Target, the bacterial addiction module toxin RelE: MKNFGKKQKNMPKIFWKNSVLRDIKNIDTKMQNSIRKIVENEIASNPNKGKPLKGFFNKCYSYRIGNYRIIYTAVHDGILILRVGHRKDVYRE

Starting nanobody, numbered sequentially along the chain: EVQLVESGGGLVQAGESLRLSCAASGSTSDILAMGWYRQPPGKQREGVAAIVITNATTYAESVKGRFAISKANAKNTVYLQMNSLRPEDTAVYYCKVWKSFNFYWGQGTQVTVSS

This is the structural model for those sequences.
């Protein structure tokens, strides 16, 4: 069977650590929706849009949305969302 | 809180090996990365190696091919195997752990490499 029109064979998958559910629990619903859209539309299609963390943990990336940061890393076929938190509380050296 | 205990430092001759360990205890859920930094005498602290939860690693250029970082997840322990040691590797070695939203540092272990 020919696979005409198939063009999403490299569509990135999005994995979420269970801890992210705790991270977003008290964030308002509008911001939760914005975070989901950013992950789906910006980060998954181009993981380099985020900024690598400073120093030697630079295999993880940070993406800012408002007062929040989305922390993620690459995996074999997509991205893994590791944490979401207020920017003053996330990744302090 | 996380408590970090480094071990394995000491005095060795150039060309010899050492293995450092850093055990994390206490509240160890949500550890995202572990790594090693060092502070040579009279110099600023510098990164040596790190490993993230996906097992991806990063090394300083000066240690590539000689040092290997690894971890034992069941023990929340990170290791630094240091081979072909040089006098320039002399430093206090610090464990650094990224847990949740914070970084934690160990107290350091001295490595001294004599020529």
């Amino acid at each position: 069977m020919k696979n005409f029109g198939k063009k999403q064979k490299n569509m990135p998958k999005i994995f979420w650590k269970n801890s992210v559910l705790r991270d977003i629990k008290n964030i308002d619903t509008k911001m939760q929706n914005s975070i989901r859209k950013i992950v789906e539309n910006e980060i998954a299609s181009n993981p380099n849009k985020g900024k690598p963390l400073k120093g030697f943990f630079n295999k993880c990336y940070s993406y800012r949305i408002g007062n929040y940061r989305i922390i993620y890393t690459a995996v074999h076929d997509g991205i893994l969302i590791l944490r979401v938190g207020h920017r003053k509380d996330v990744y302090r050296e | 809180e996380v408590q970090l205990v480094e071990s394995g430092g000491g005095l060795v001759q150039a060309g010899e090996s050492l293995r450092l360990s850093c055990a994390a205890s206490g509240s160890t859920s949500d550890i995202l990365a572990m790594g090693w930094y060092r502070q040579p005498p009279g110099k600023q602290r510098e990164g040596v190696a790190a490993i993230v939860i996906t097992n991806a690693t990063t090394y300083a250029e000066s240690v590539k091919g000689r040092f290997a970082i690894s971890k034992a997840n069941a023990k929340n322990t990170v290791y630094l195997q240091m081979n072909s040691l040089r006098p320039e590797d002399t430093a206090v070695y610090y464990c650094k752990v990224w847990k949740s939203f914070n970084f934690y540092w160990g107290q350091g272990t001295q490595v001294t490499v004599s020529s």

All structures and outcomes are computed rather than measured, so each statement about binding is a prediction from a modelled interface.

## Design 1: G35Y+W98M

Predicted affinity following G35Y+W98M decreases sharply relative to the starting nanobody, which remains the working design. Binder W98 in CDR3 originally covers a largely hydrophobic patch of target L53, F57, C60 and I71, while G35 in CDR1 only grazes target F57. The variant cannot be placed reliably on the target, and the effects of the two substitutions cannot be separated.

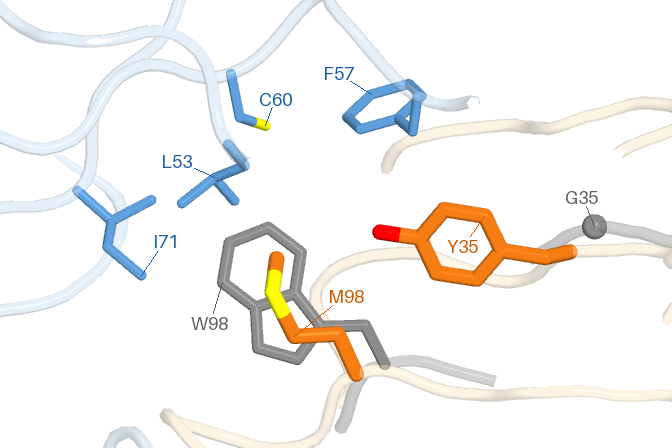
G35Y+W98M near target L53, F57, C60 and I71, with old side chains in grey, new ones in orange and target residues in blue. These views use one predicted model apiece and draw its polar contacts as dashes; the discussion ignores those that don't recur across predictions.

## Design 2: F103I

With F103I, interaction with the target is predicted to be favoured, and the substitution enters the working design. In CDR3, binder F103 lies against target F57, Y91 and R92. Isoleucine keeps only the Y91 contact, but binder K96 gains a hydrogen bond to that same tyrosine. The smaller side chain may let its neighbours settle more favourably.

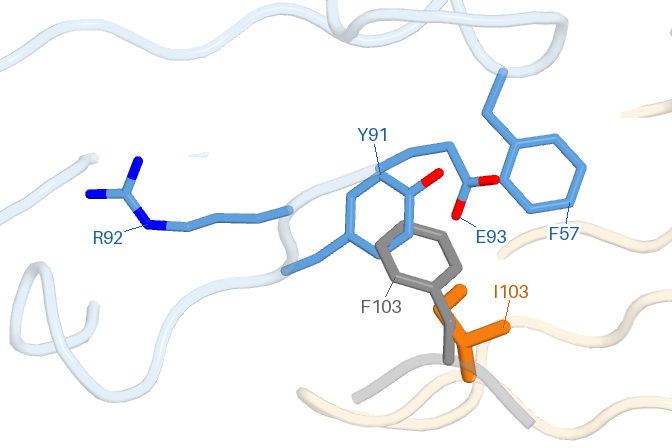
F103I with target F57, Y91, R92 and E93.

## Design 3: T58I

T58I counts as a heavy loss for predicted binding and is not kept. Binder T58 in CDR2 rests against target F56 and hydrogen-bonds to target N58. Isoleucine is larger and lacks the hydroxyl, so either crowding or a lost hydrogen bond could explain why no dependable complex is obtained.

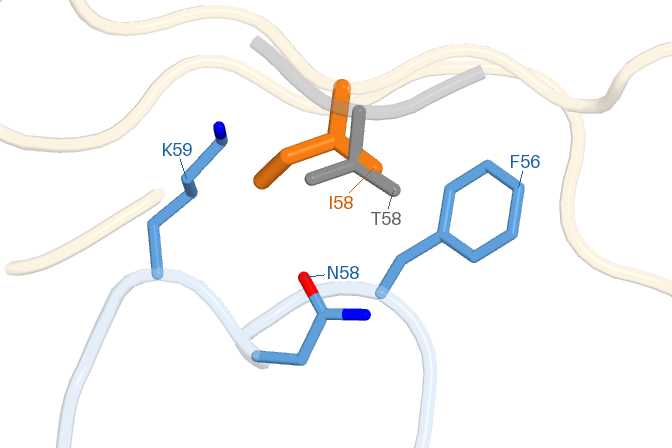
T58I beside target F56, N58 and K59.

## Design 4: A50L

The modelled grip of the A50L variant is far looser than that of the working design, so alanine stays. Binder A50 in CDR2 touches both target F56 and F57, whereas the leucine variant has no well-defined binding mode. A methyl group probably fills the available space beside these rings.

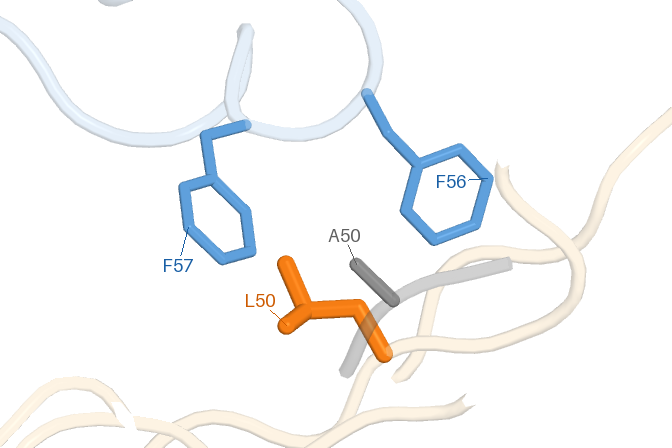
A50L beside target F56 and F57.

## Design 5: L32F

Upon L32F, the complex is expected to form less readily, and leucine is retained. At this CDR1 position, both side chains meet target K17, L82 and R83, so the contacts do not explain the decline. The rigid, flat ring may simply fit the surface less well.

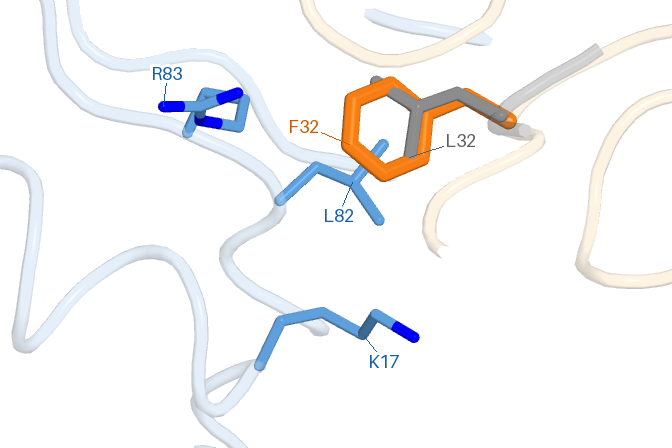
L32F with target K17, L82 and R83.

## Design 6: A33I+T58V

Computed affinity following A33I+T58V falls far below that of the working design, and the pair is discarded. Binder A33 in CDR1 sits against target F57, and binder T58 engages target F56 and N58; the variant's placement is uncertain. Added bulk at position 33 and removal of the hydroxyl at position 58 are both plausible causes.

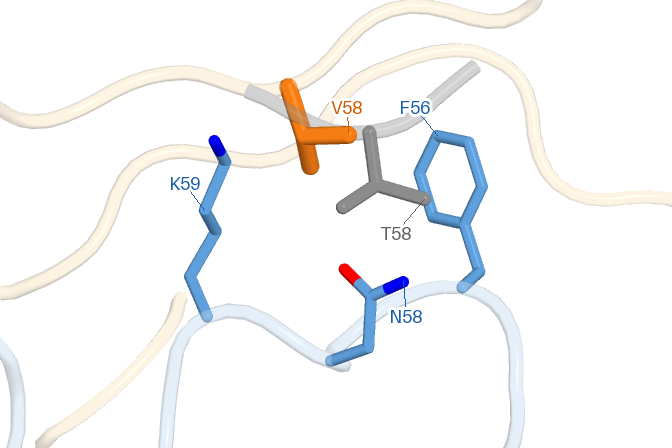
T58V with target F56, N58 and K59.

## Design 7: W98T

With W98T, interaction is predicted to be strongly disfavoured, leaving the working design unchanged. Binder W98 here spans target L53, F57, C60, I71 and Y91, and no trustworthy arrangement emerges with threonine. A short, partly polar side chain is probably inadequate for this hydrophobic patch.

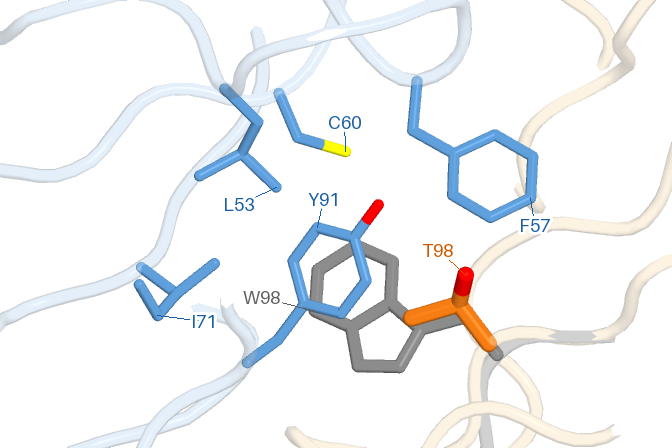
W98T, laid onto the earlier design's pose, with target L53, F57, C60, I71 and Y91.

## Design 8: V52I+W98L

V52I+W98L is a win for predicted binding, and both substitutions are carried forward. In CDR2, binder I52 preserves the valine's contacts with target K59 and C60 and also reaches target T73. Binder L98 retains only target F57 from the broad footprint of the tryptophan.

Elsewhere, binder I53, F101 and I103 pick up target L82, I71 and F57, respectively. Binder L32 loses target K17 and R83, and binder K96 loses its hydrogen bond to target Y91. The gain may reflect better hydrophobic packing across the loops, but it cannot be assigned to either substitution alone.

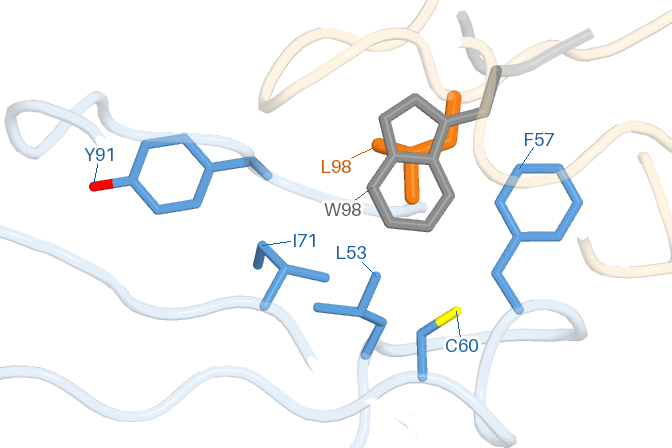
W98L with target L53, F57, C60, I71 and Y91.

## Design 9: L32W+N102L

The L32W+N102L variant has a much looser predicted hold on the target and is set aside. Binder W32 adds target I71 and R83 to the existing L82 contact, and L102 in CDR3 reaches target R92 where asparagine has no stable partner. However, the salt bridge from binder D30 to target R83 disappears, as do the contacts of binder I53 and F101 with target L82 and V84, respectively. The new side chains appear to gain contacts at their neighbours' expense.

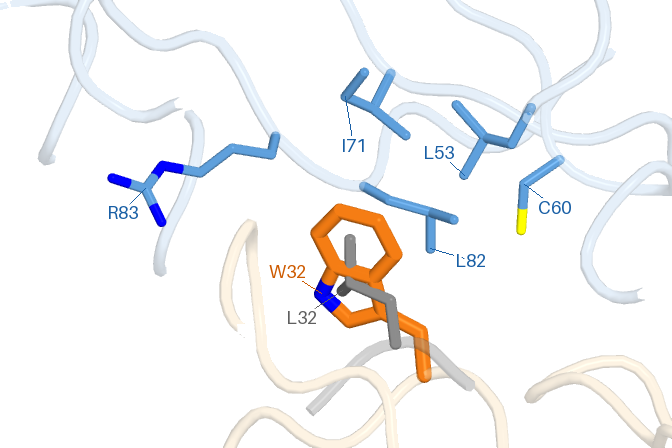
L32W with target L53, C60, I71, L82 and R83.

## Design 10: G35R

Upon G35R, the complex is predicted to form far less readily, so glycine stays. Binder G35 makes only marginal contact with target F57, and the arginine variant finds no convincing orientation. There is probably little room for a long, charged side chain beside this ring.

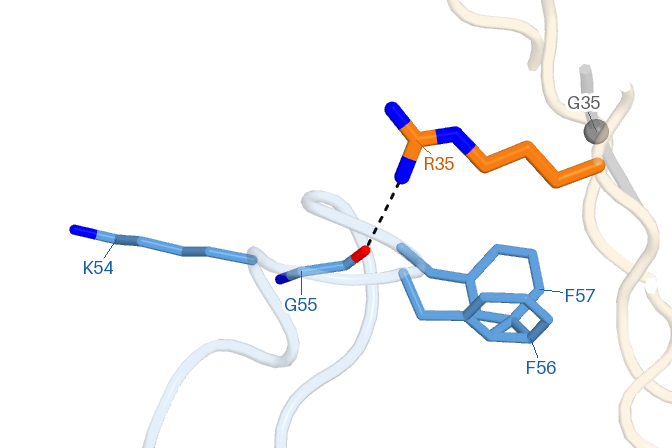
G35R near target K54, G55, F56 and F57.

## Design 11: N55D+I103Y

Predicted affinity increases following N55D+I103Y, and the pair joins the working design. Neither asparagine nor aspartate at binder position 55 in CDR2 has a persistent target contact, and binder Y103 meets target F57 as isoleucine does. The contacts therefore do not explain the improvement, and either substitution could be responsible.

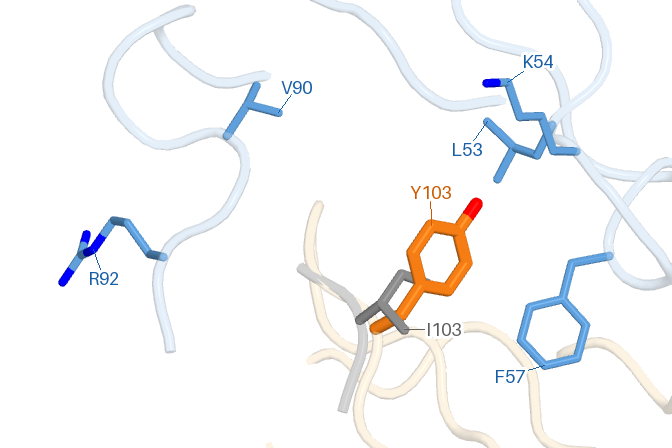
I103Y with target L53, K54, F57, V90 and R92.

## Design 12: G35D+F101L

With G35D+F101L, the modelled interaction is strongly disfavoured, and neither substitution is kept. Binder F101 in CDR3 lies across target I71, R83, V84, G85 and V90, while binder G35 just brushes target F57. The variant yields no reliable complex. Leucine may cover too little of the phenylalanine's site, or aspartate may bury a charge beside target F57.

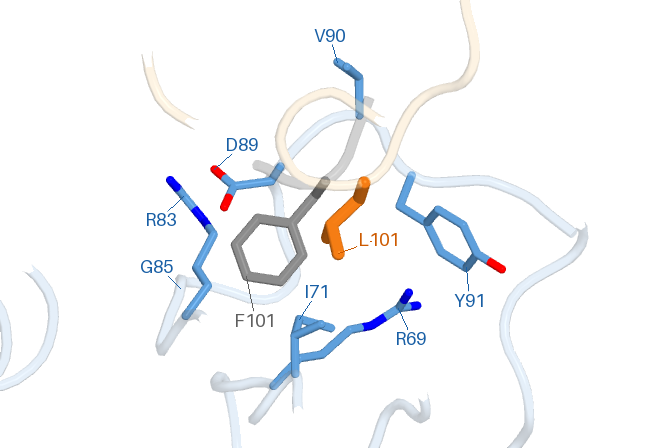
F101L with target I71, R83, G85, V90 and nearby residues.

## Design 13: L32W+N102V

L32W+N102V represents a large loss in predicted binding and is rejected. Binder L32 now contacts target I71, L82 and R83, and tryptophan reaches the same residues. Binder N102 touches target R92 in the current working design, whereas valine has no lasting partner. Both designs containing W32 fare badly, which suggests excess bulk, although each also alters position 102.

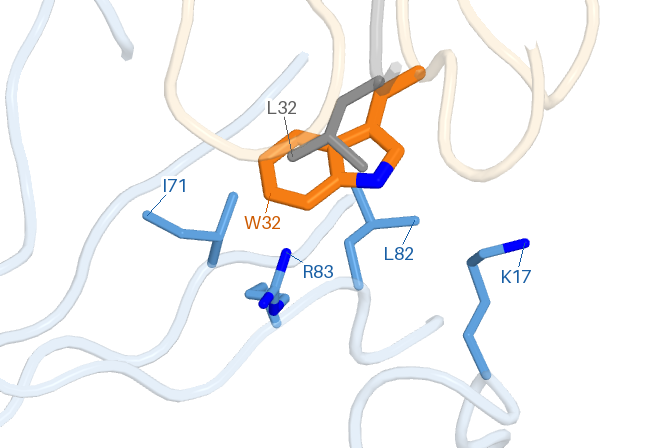
L32W with target K17, I71, L82 and R83.

## Design 14: Y103Q

The predicted grip of the Y103Q variant is about as tight as before, and the working design keeps tyrosine. Glutamine maintains the contact with target F57. Binder L98 gains target L53 and C60, while binder I52 loses target K59. An aromatic ring thus seems dispensable at binder position 103.

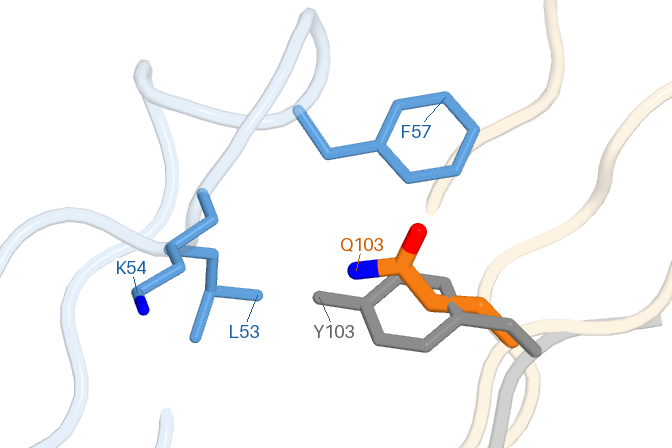
Y103Q with target L53, K54 and F57.

## Design 15: S100R+Y104A

Upon S100R+Y104A, the complex is expected to form less readily, and these CDR3 substitutions are dropped. Binder S100 hydrogen-bonds to target R83. Arginine instead forms a salt bridge with target D23 but lies against target R83, bringing like charges together. Binder L32 also gains target K17, and binder F101 loses target V84.

Repulsion and the lost hydrogen bond may outweigh the new salt bridge. Binder position 104 has no consistent target contact in either form, but an indirect effect of alanine remains possible.

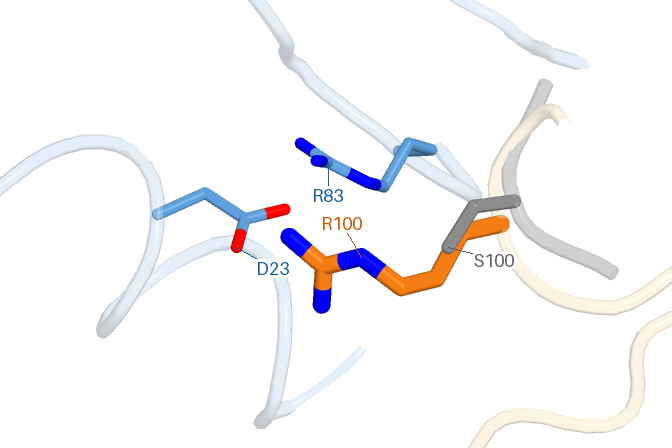
S100R with target D23 and R83.

## Design 16: G35L+Y59W

Computed affinity decreases steeply following G35L+Y59W, so the working design stands. Binder L35 makes fuller contact with target F57 than glycine does, and binder I52 also reaches that ring. Position 59 in CDR2 only skims target F56, before and after.

Meanwhile, binder framework residue Y37 loses its hydrogen bond to the backbone of target F56, and binder A60 and K96 separate from target F56 and F57, respectively. Leucine may push this target loop out of its seat, consistent with the other designs that replace G35, though Y59W could contribute.

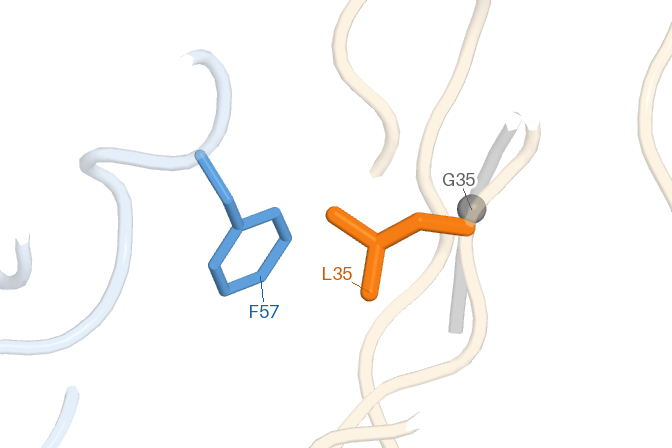
G35L beside target F57.

## Design 17: A33K+V97R

With A33K+V97R, interaction is predicted to be heavily disfavoured, and the pair is not adopted. Binder A33 lies directly against target F57, which V97 in CDR3 scarcely reaches. The variant cannot be positioned with confidence. Long, cationic side chains may crowd the aromatic site or disturb the nanobody's own fold.

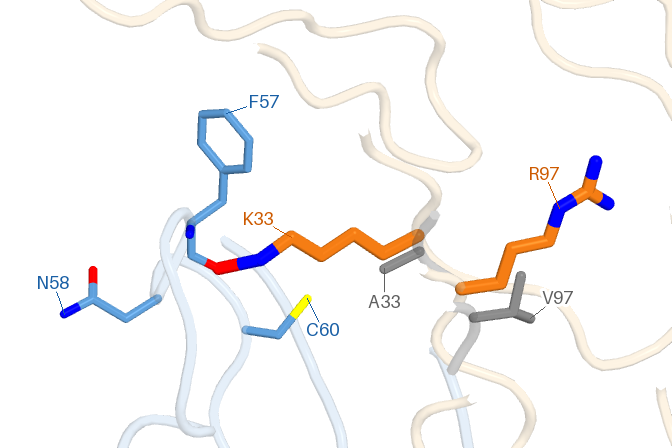
A33K+V97R with target F57, N58 and C60.

## Design 18: L32E

L32E is a loss for predicted binding, and leucine stays. Binder L32 contacts target I71, L82 and R83, of which glutamate keeps only L82. No salt bridge forms despite the nearby target K17 and R83, suggesting that this position depends on hydrophobic fit more than on charge.

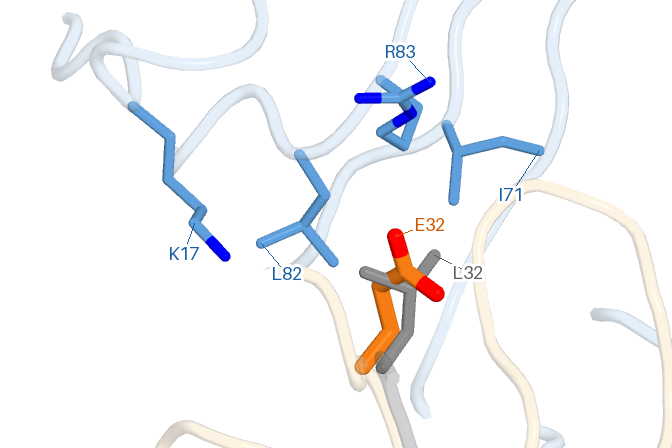
L32E with target K17, I71, L82 and R83.

## Design 19: L32D+T54V

The modelled grip of the L32D+T54V variant is far looser, and neither substitution is retained. Binder D32 forms a salt bridge with target K17 and still touches target L82, but gives up target I71 and R83. In CDR2, binder V54 settles against target T73 and V75, which threonine only grazes along with target L80.

Binder T58 gains a hydrogen bond to target N58, while binder I53 loses target L82 and binder S100 loses its hydrogen bond to target R83. The additions apparently fail to offset the disruption around target L82 and R83.

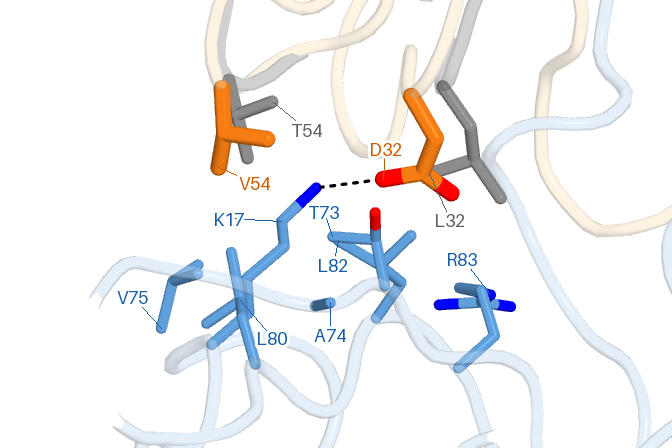
L32D+T54V with target K17, T73, V75, L80, L82 and R83.

## Final design and target preferences

The best design overall is design 11, which is predicted to bind far better than the starting nanobody. It carries V52I+N55D+W98L+F103Y, with position 103 having passed through isoleucine.

Final sequence: EVQLVESGGGLVQAGESLRLSCAASGSTSDILAMGWYRQPPGKQREGVAAIIITDATTYAESVKGRFAISKANAKNTVYLQMNSLRPEDTAVYYCKVLKSFNYYWGQGTQVTVSS

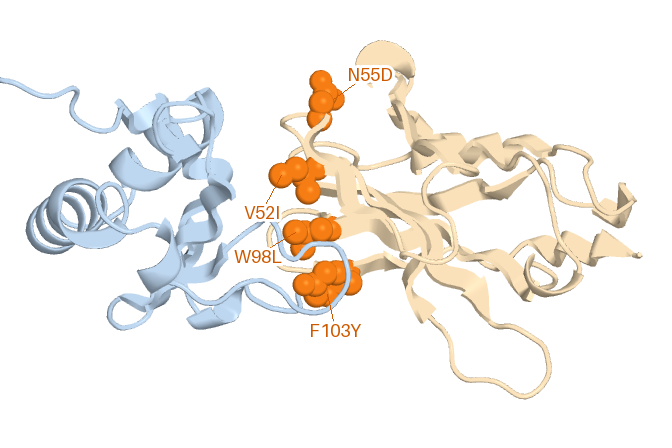
The whole final complex, with the target in pale blue, the binder in pale orange and side chains that differ from the start as orange spheres.

The predictions favour a binder that leaves room for target F56 and F57. Small residues at binder positions 33, 35 and 50 accommodate these rings, supported by T58, A60, K96 and the hydrogen bond from binder Y37 to the target backbone. Single substitutions support keeping A50 and T58 and avoiding arginine at position 35; the evidence for A33 comes only from pairs.

Around this site, the predictions favour medium-sized aliphatic side chains: binder L32 against target I71, L82 and R83, and the jointly introduced I52 and L98, the former against target K59, C60 and T73 and the latter against target F57. Binder F101 supplies a broad aromatic contact and S100 a hydrogen bond to target R83, although neither is tested alone. Binder position 103 is more permissive, accepting glutamine about as well as tyrosine.

The predictions argue against bulk or charge at the small binder positions, aromatic or acidic residues at position 32, threonine at position 98 and, more tentatively, a positive charge beside target R83. A new contact or salt bridge appears to be a poor trade when it displaces established packing and hydrogen bonds.